# Side-chain replacements in a minibinder against a halobacterial 2'-5' RNA ligase

The target, a 2'-5' RNA ligase from Halobacteria (possibly one domain of it): MTVIVGPTLPDPYSDRVETVWDDLVAAFGIDRYVNPYPHVTLYALDDVSDLQTVEDVVRDVAANHEPVPVHTDGIGVFPQNAVWLPVARSPELAALHRDVVAAVGDLGDAPVPFYDPARWFPHVGFALGLEDELTGEIVTYLLNYDFAWSFEFETIAITRPPEEGDEHELVAAVEL

The starting binder, 73 residues long: GPSYYVIIVRDEDTGDVVVILDLILKDGIIYFKIVKMDKDAVIYITRDREAGTFTLYVYYKGDVYIYVLKESN

The predicted pose of the binder on its target:
Amino acid sequence: MTVIVGPTLPDPYSDRVETVWDDLVAAFGIDRYVNPYPHVTLYALDDVSDLQTVEDVVRDVAANHEPVPVHTDGIGVFPQNAVWLPVARSPELAALHRDVVAAVGDLGDAPVPFYDPARWFPHVGFALGLEDELTGEIVTYLLNYDFAWSFEFETIAITRPPEEGDEHELVAAVEL
Amino acid sequence: GPSYYVIIVRDEDTGDVVVILDLILKDGIIYFKIVKMDKDAVIYITRDREAGTFTLYVYYKGDVYIYVLKESN
């Protein structure tokens, strides 16, 4: 099974991200962002056979951290036309990221290399799978929003992408 | 009036063009077009509303290229 580990945004920033998702559907007719939990992914794992161990090690990591202050601003673009909200990689966020990767990294297969601490750009997703012509228009549109936010990550979510039943499953919410 | 930018980023070692952006700043809005983006590039742009500027970051293979953009009056 695939498992995603990452902190969620608190209110009202979670609601603001959901509003952006809905605004992009309305303005451009694109598909709504697939994961319904506004979050930053610290790590994702394929072929997990022992979900309870993932939960246990994430709880152990969380016990050694305080709520993580974060700052956002701007709009980022990854290759292959993904548009996202940049999250500054503070020392506190980087330390949480390294500890989570070290704790869960052997519990499944790494789907992609960009969760490696040396390559990781922390972000909240806005749009994926865009056609080339839309990417610039969506960036232009989003730069009219105010994304200069400051808050704390207080909860790490462990989620599973949908199987039968078509919903992301929240497996656990771990407090920092 | 409007300000026009063509941003061309090259790999310092190979000379290869890795990013091409066409940008127009008009009435406090940036109009953004990605002409070319290498698979190893990441683009990030921020806005300083008080200064009336945009800062463009292009990250490529451990280097960062920074452009501060302001509309001409």
């Amino acid at each position: 099974m695939t498992v995603i580990v990452g902190p969620t945004l608190p209110d009202p920033y979670s609601d603001r991200v959901e509003t952006v998702w809905d605004d992009l559907v309305a303005a451009f007719g694109i598909d709504r962002y697939v994961n319904p939990y506004p979050h930053v992914t610290l790590y994702a794992l394929d072929d997990v056979s022992d979900l309870q161990t993932v939960e246990d090690v994430v709880r152990d990591v969380a016990a050694n951290h305080e709520p993580v202050p974060v700052h956002t601003d701007g709009i980022g673009v990854f290759p292959q036309n993904a548009v996202w909200l940049p999250v500054a990689r503070s020392p506190e966020l980087a330390a949480l990221h390294r500890d989570v990767v070290a704790a869960v990294g052997d519990l499944g297969d790494a789907p992609v290399p960009f969760y490696d601490p040396a390559r990781w750009f922390p972000h909240v997703g806005f749009a994926l799978g865009l056609e080339d012509e839309l990417t610039g228009e969506i960036v232009t549109y989003l730069l009219n929003y105010d994304f200069a936010w400051s808050f704390e990550f207080e909860t790490i979510a462990i989620t599973r992408p949908p199987e039968e039943g078509d919903e992301h499953e929240l497996v656990a919410a771990v407090e920092l | 009036g409007p300000s026009y930018y063509v941003i061309i980023v090259r790999d310092e070692d190979t000379g290869d063009v890795v990013v091409i952006l066409d940008l127009i700043l008009k009435d406090g809005i940036i109009y953004f077009k990605i002409v070319k983006m290498d698979k190893d590039a990441v683009i990030y742009i921020t806005r300083d509303r008080e200064a009336g500027t945009f800062t463009l970051y292009v990250y490529y293979k451990g280097d960062v290229y920074i452009y501060v953009l302001k509309e001409s009056n």

The target site has a helical side, including Gly136, Val139, Thr140 and Leu143, and a strand side, including Ile75 to Phe78, Trp84 and Pro86. Binder strand 4 pairs with the target through backbone hydrogen bonds, joining binder Ile43 and Ile45 to target Val77 and Ile75, while binder strand 3 reaches the helix. All target residues named here are numbered 73 or higher, and all binder residues lower.

The structures and binding effects described are all computed, and none is measured. Each candidate is built on the best design so far, called the template, and compared with it.

## Valine in place of Phe32, tyrosine in place of Lys39

Binder Phe32 rests on target Gly136 and Val139, its backbone hydrogen-bonded to Thr140, while Lys39 grazes Pro79. What happens when both are replaced?

Prediction: The candidate ranks far better and becomes the template. Val32 keeps the same contacts, and Tyr39 stays peripheral. Binder Ile43 and Tyr44 gain packing against Val77 and Trp84 respectively, while Ile45 loses its packing against Ile75. A smaller residue at 32 may let the sheet settle differently, though neither replacement is tested alone.

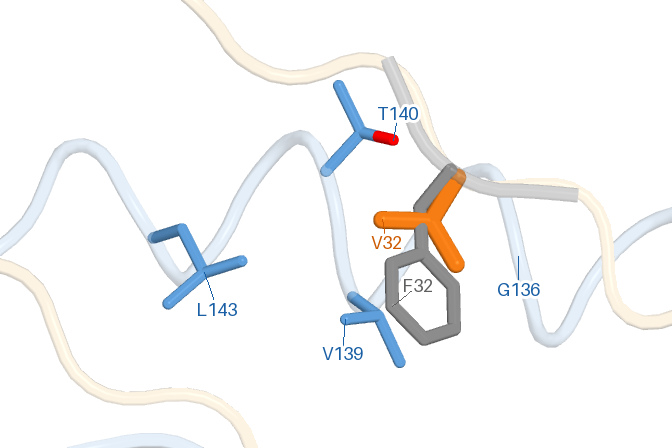
Valine in place of Phe32 near target Gly136, Val139, Thr140 and Leu143, with the old side chain gray, the new one orange and target residues blue. Throughout, dashed lines are the polar contacts of just the one model drawn; some don't hold up in repeat predictions, and the text doesn't count them.

## Leucine in place of Ala41, tryptophan in place of Ile45

Binder Ala41 brushes target Pro79, and Ile45 pairs with Ile75 while leaning on Leu143. How do two larger side chains fare?

Prediction: The calculation disfavors them, so the template stands. Leu41 only skims Val77, Phe78 and Pro79. Trp45 adds Val139 to the existing contacts, but binder Ile43 loses its packing against Val77. The added bulk may disturb the fit of the paired strands.

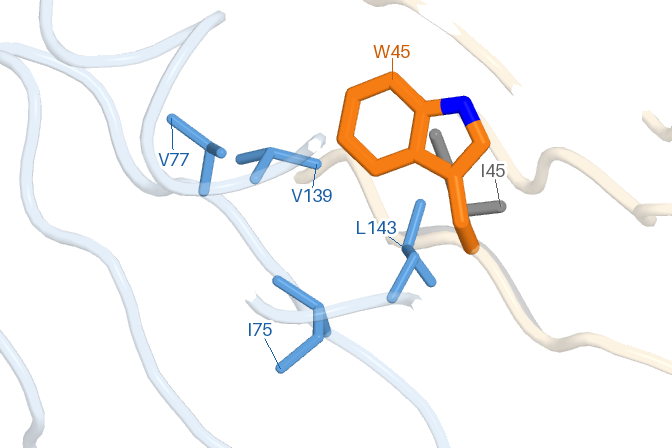
Tryptophan in place of Ile45, with target Ile75, Val77, Val139 and Leu143.

## Asparagine in place of Tyr31

Binder Tyr31 lies against target Thr140. What does a short amide do here?

Prediction: The modelled interface deteriorates, and tyrosine stays. Asn31 hardly reaches Thr140, which suggests that the broad ring supplies useful coverage of the helix.

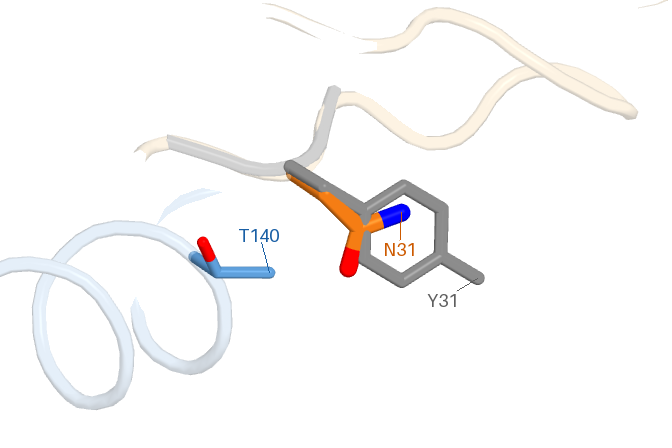
Asparagine in place of Tyr31, beside target Thr140.

## Leucine in place of Ile34, tryptophan in place of Ile45

Binder Ile34 contacts target Val77 and Thr135, and Ile45 meets Ile75 and Leu143. How does tryptophan fare with this partner?

Prediction: The ranking is about level, and the template is retained. Leu34 keeps only Thr135. Trp45 again adds Val139, and binder Ile43 again loses its Val77 packing. Tryptophan thus seems tolerable in some settings, although the contacts do not explain why the two pairings differ.

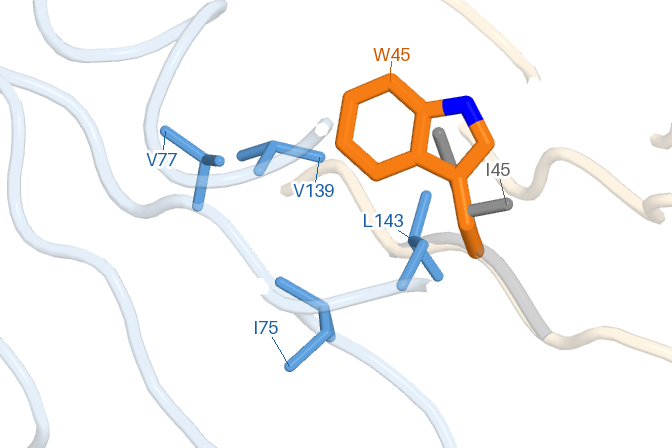
Tryptophan in place of Ile45, among target Ile75, Val77, Val139 and Leu143.

## Leucine in place of Arg47

Binder Arg47 hydrogen-bonds to the backbone of target Leu143. What follows from making it nonpolar?

Prediction: This candidate comes out far behind and is dropped. Leu47 has only glancing contact with Leu143, whose backbone now bonds to binder Arg49, and Tyr44 loses Trp84. Backbone carbonyls near the end of a helix generally need water or polar partners, so a greasy neighbor may suit this spot poorly.

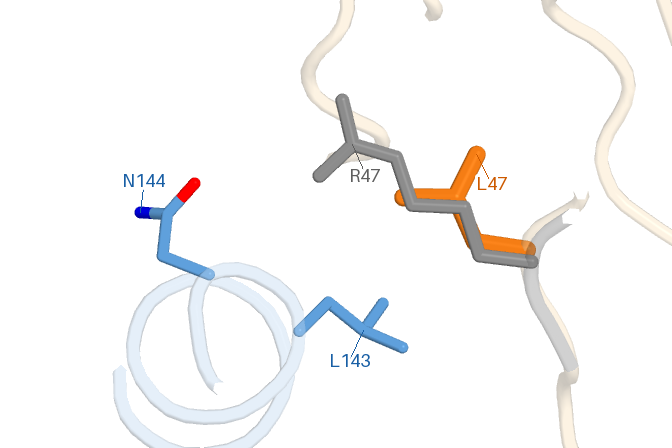
Leucine in place of Arg47, with target Leu143 and Asn144.

## Serine in place of Tyr31, phenylalanine in place of Tyr39

Binder Tyr31 covers target Thr140, whereas Tyr39 just brushes Pro79. What if the first loses its ring and the second its hydroxyl?

Prediction: By the model, the candidate is less likely to bind, and it is set aside. Ser31 scarcely meets Thr140, and Phe39 remains marginal. Position 31 is the likelier cause, since shortening it to asparagine is also disfavored.

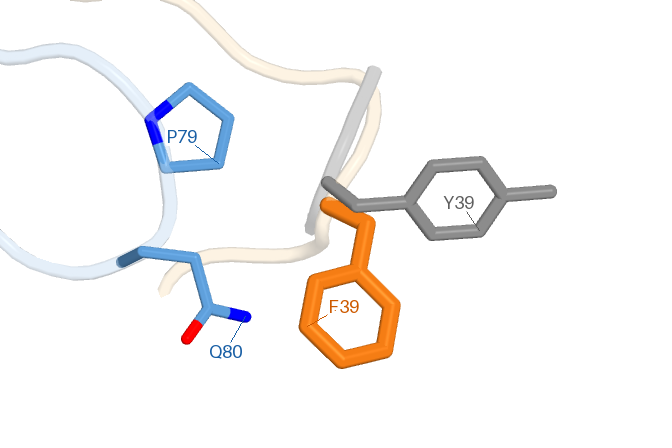
Phenylalanine in place of Tyr39, near target Pro79 and Gln80.

## Isoleucine in place of Val32, tyrosine in place of Arg49

Binder Val32 sits on target Gly136 and Val139, with a backbone hydrogen bond to Thr140. In this template, Arg49 bonds to the backbone of Tyr145. Where does the double replacement rank?

Prediction: It ranks far worse, and neither change is kept. Ile32 holds Val139 but loses Gly136 and the Thr140 bond, while Tyr49 merely grazes Tyr145. Crowding at the helix, loss of the arginine's hydrogen bond, or both could be responsible.

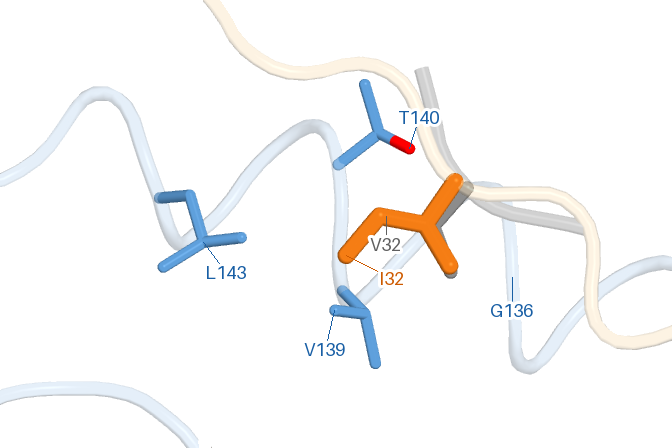
Isoleucine in place of Val32, with target Gly136, Val139, Thr140 and Leu143.

## Leucine in place of Ile45

Binder Ile45 pairs with the backbone of target Ile75 and presses against Leu143. Does moving its branch point matter?

Prediction: The calculation strongly disfavors leucine, so isoleucine remains. Leu45 keeps both contacts, although binder Tyr44 loses Trp84. Leucine's shape may fit less comfortably, but the contacts do not account for so large an effect.

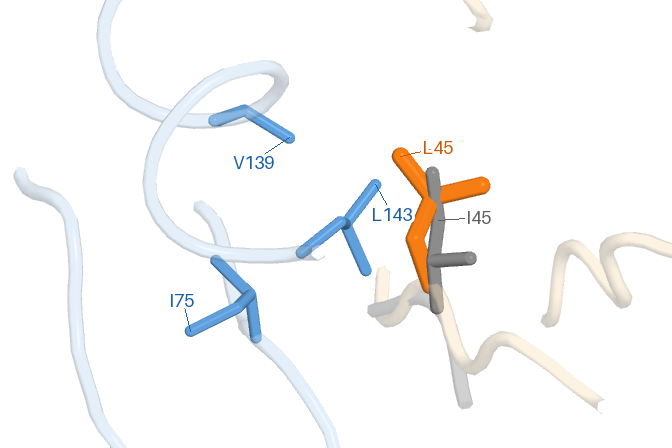
Leucine in place of Ile45, with target Ile75, Val139 and Leu143.

## Leucine in place of Ile30

Binder Ile30 only skims target Thr140 and Leu143. What does the same exchange of isomers do here?

Prediction: The modelled interface improves, making this the new template. Leu30 settles against Leu143, as does binder Phe54, although Tyr44 loses Trp84. Branching farther from the backbone probably helps gather a hydrophobic cluster around the target leucine.

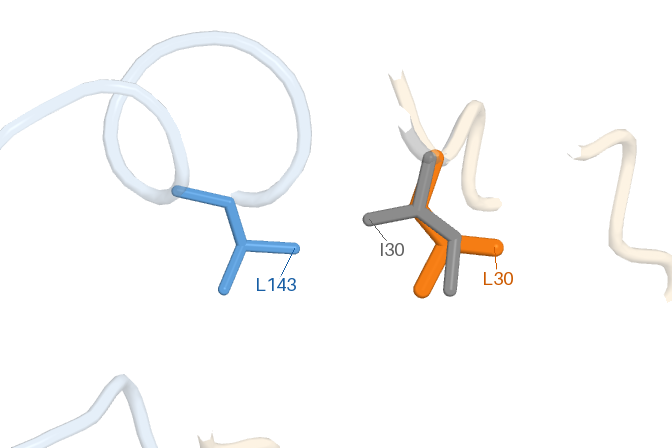
Leucine in place of Ile30, beside target Leu143.

## Phenylalanine in place of Tyr39

Binder Tyr39 now rests against target Gln80. Does its hydroxyl count?

Prediction: The ranking hardly moves, and the template is unchanged. Phe39 also rests against Gln80, so the hydroxyl appears dispensable.

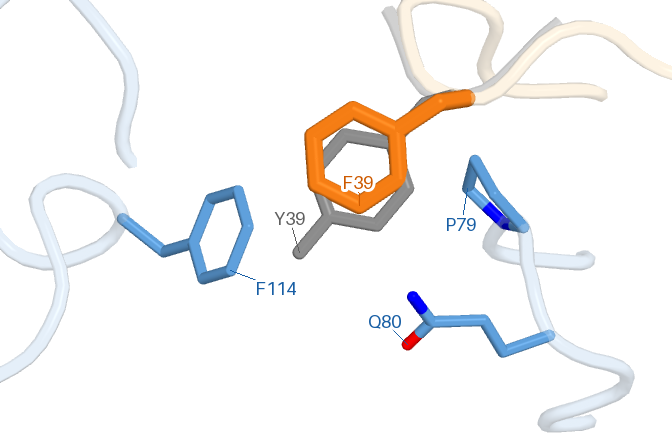
Phenylalanine in place of Tyr39, with target Pro79, Gln80 and Phe114.

## Asparagine in place of Val32, phenylalanine in place of Asp38

Binder Val32 contacts target Gly136, Val139 and Thr140, and Asp38 lightly touches Pro79. What if the first turns polar and the second nonpolar?

Prediction: The pair comes out behind and is not carried forward. Asn32 preserves valine's contacts, including the backbone hydrogen bond, and Phe38 gains none. Partly burying an amide against a nonpolar surface may be costly, though an effect of Phe38 cannot be excluded.

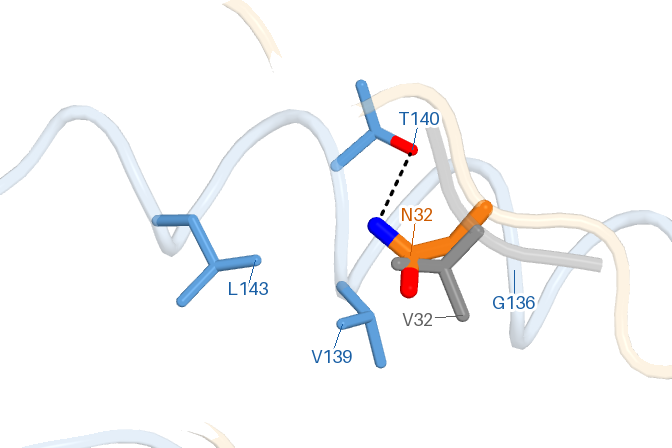
Asparagine in place of Val32, with target Gly136, Val139, Thr140 and Leu143.

## Lysine in place of Tyr39, isoleucine in place of Tyr44

Binder Tyr39 leans on target Gln80, and Tyr44 on Pro86. What comes of removing both rings?

Prediction: The candidate is favored by the calculation and becomes the template. Lys39, the starting residue, only grazes Pro79, whereas Ile44 engages both Trp84 and Pro86. A compact hydrophobic residue well suited to strands plausibly fits this patch, but the two replacements are not tested separately.

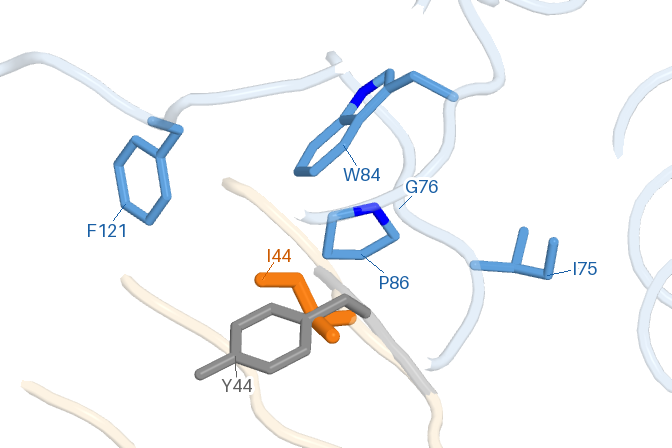
Isoleucine in place of Tyr44, with target Ile75, Gly76, Trp84, Pro86 and Phe121.

## Methionine in place of Ile45

Binder Ile45 still pairs with target Ile75 and contacts Leu143. How does an unbranched side chain compare?

Prediction: The two rank about equally, and isoleucine is kept. Met45 preserves both contacts and adds Val139. Its flexibility may let it adapt where leucine cannot, yet the extra contact brings no clear advantage.

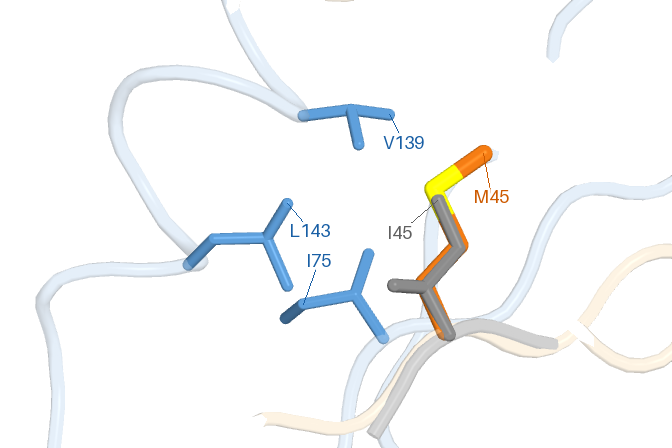
Methionine in place of Ile45, with target Ile75, Val139 and Leu143.

## Glutamate in place of Ile8, valine in place of Leu25

Binder Ile8 and Leu25, on strands 1 and 2, make no lasting contact with the target. Does replacing them register?

Prediction: The calculation shows no real preference, and the template stands. Neither new residue engages the target, which probably explains the indifference. This says little about the stability of the binder's own fold.

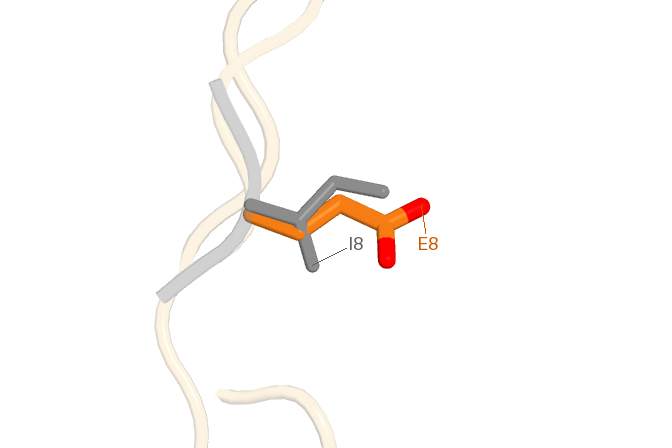
Glutamate in place of Ile8, with no target residue near enough to draw.

## Histidine in place of Arg47, arginine in place of Asp63

Binder Arg47 bonds to the backbone of target Leu143, while Asp63 on strand 6 has no regular target partner. What is the combined effect?

Prediction: The candidate comes out roughly even and is not adopted. His47 only brushes Leu143, and Arg63 stays out of the interface. Unless Arg63 compensates indirectly, the hydrogen bond is dispensable here, and polarity may be what separates histidine from leucine.

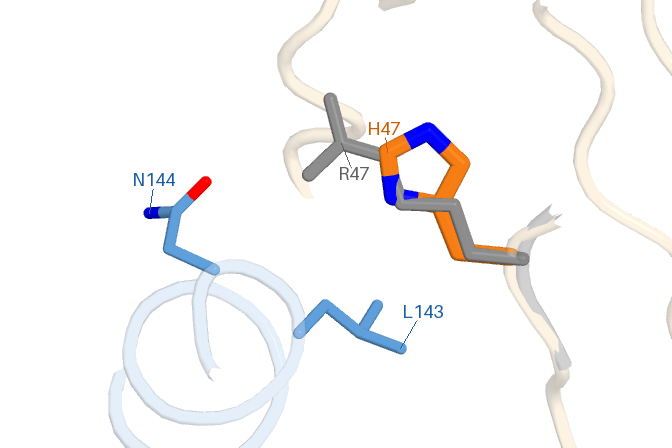
Histidine in place of Arg47, with target Leu143 and Asn144.

## Glutamate in place of Asp40, tyrosine in place of Phe54

Binder Asp40 grazes target Pro79, and Phe54 lies against Leu143. What do an extra methylene and an extra hydroxyl bring?

Prediction: The modelled interface is about as good as before, so the template stays. Glu40 remains peripheral and Tyr54 still meets Leu143, suggesting that either ring can serve.

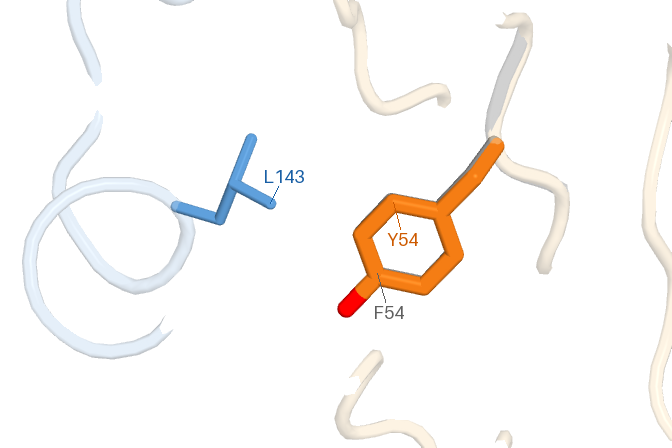
Tyrosine in place of Phe54, beside target Leu143.

## Threonine in place of Leu30

Binder Leu30 nestles against target Leu143. How does a shorter, more polar residue fare?

Prediction: Binding is less likely by the model, and leucine is retained. Thr30 leaves Leu143 and only skims Thr140, while binder Tyr31 loses its packing there. New contacts from binder Thr46 to Gly74 and from Arg49 to the Leu143 backbone apparently cannot make up for the thinner cover on the helix.

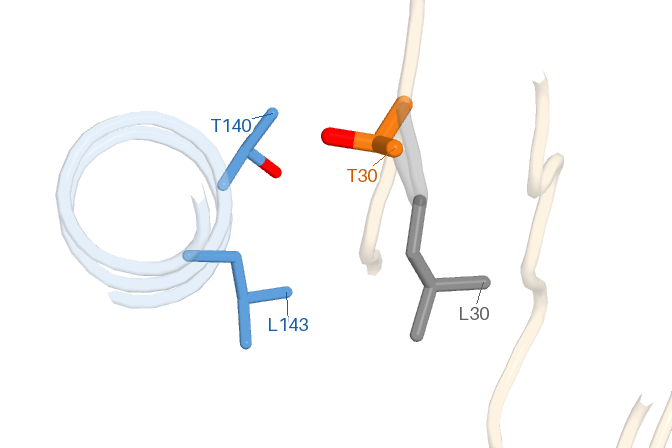
Threonine in place of Leu30, with target Thr140 and Leu143.

## Leucine in place of Met37, aspartate in place of Lys39

Binder Met37 spans target Val77, Phe78 and Pro79, and Lys39 brushes Pro79. What results from shortening one and reversing the other's charge?

Prediction: The ranking is essentially unchanged, as is the template. Leu37 keeps only Pro79, and Asp39 lightly touches Pro79 and Gln80. This edge of the site seems tolerant, although opposing effects could cancel.

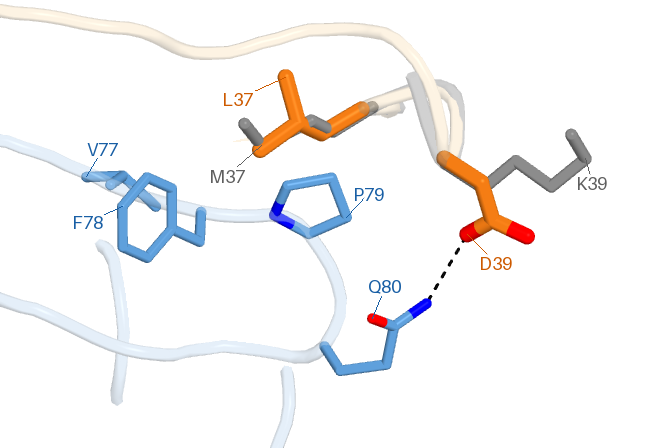
Leucine in place of Met37 and aspartate in place of Lys39, with target Val77, Phe78, Pro79 and Gln80.

## Leucine in place of Ile30, valine in place of Phe32, isoleucine in place of Tyr44

The best design overall carries these three replacements, with lysine back at position 39: GPSYYVIIVRDEDTGDVVVILDLILKDGILYVKIVKMDKDAVIIITRDREAGTFTLYVYYKGDVYIYVLKESN

It ranks far better than the starting binder, and its interface is predicted with confidence.

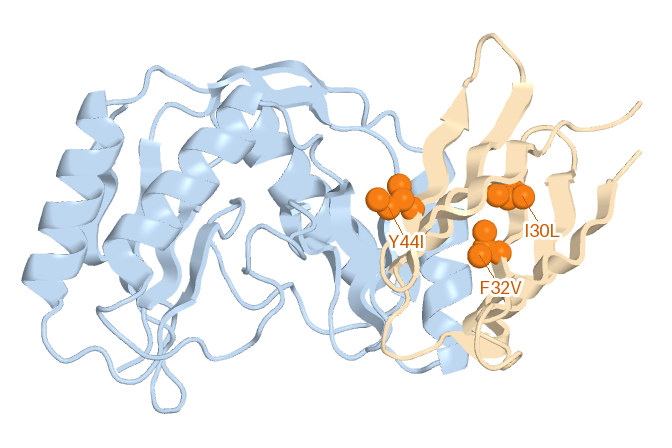
The whole final complex, with the target pale blue, the binder pale orange and side chains that differ from the start as orange spheres.

## What this target wants from a binder

The predictions favor a strand paired with target Val77 and Ile75 through binder positions 43 and 45, flanked by hydrophobic packing. On the strand side, binder Val42 and Ile44 together cover target Phe78, Trp84, Pro86 and Phe121. Position 45 accepts isoleucine or methionine, but leucine is strongly disfavored.

On the helical side, the model prefers leucine at 30 against target Leu143, alongside an aromatic ring at 54. It also favors tyrosine at 31 over Thr140 and, judging from paired replacements, a compact valine at 32. Near the end of the helix, the better-ranked candidates keep a polar residue at 47 and arginine at 49.

The predictions argue against short polar residues at 30 or 31 and against leucine at 47. Isoleucine or asparagine at 32 and tyrosine at 49 are suspect, though each appears only with a second replacement. Loop position 39 seems to allow considerable freedom.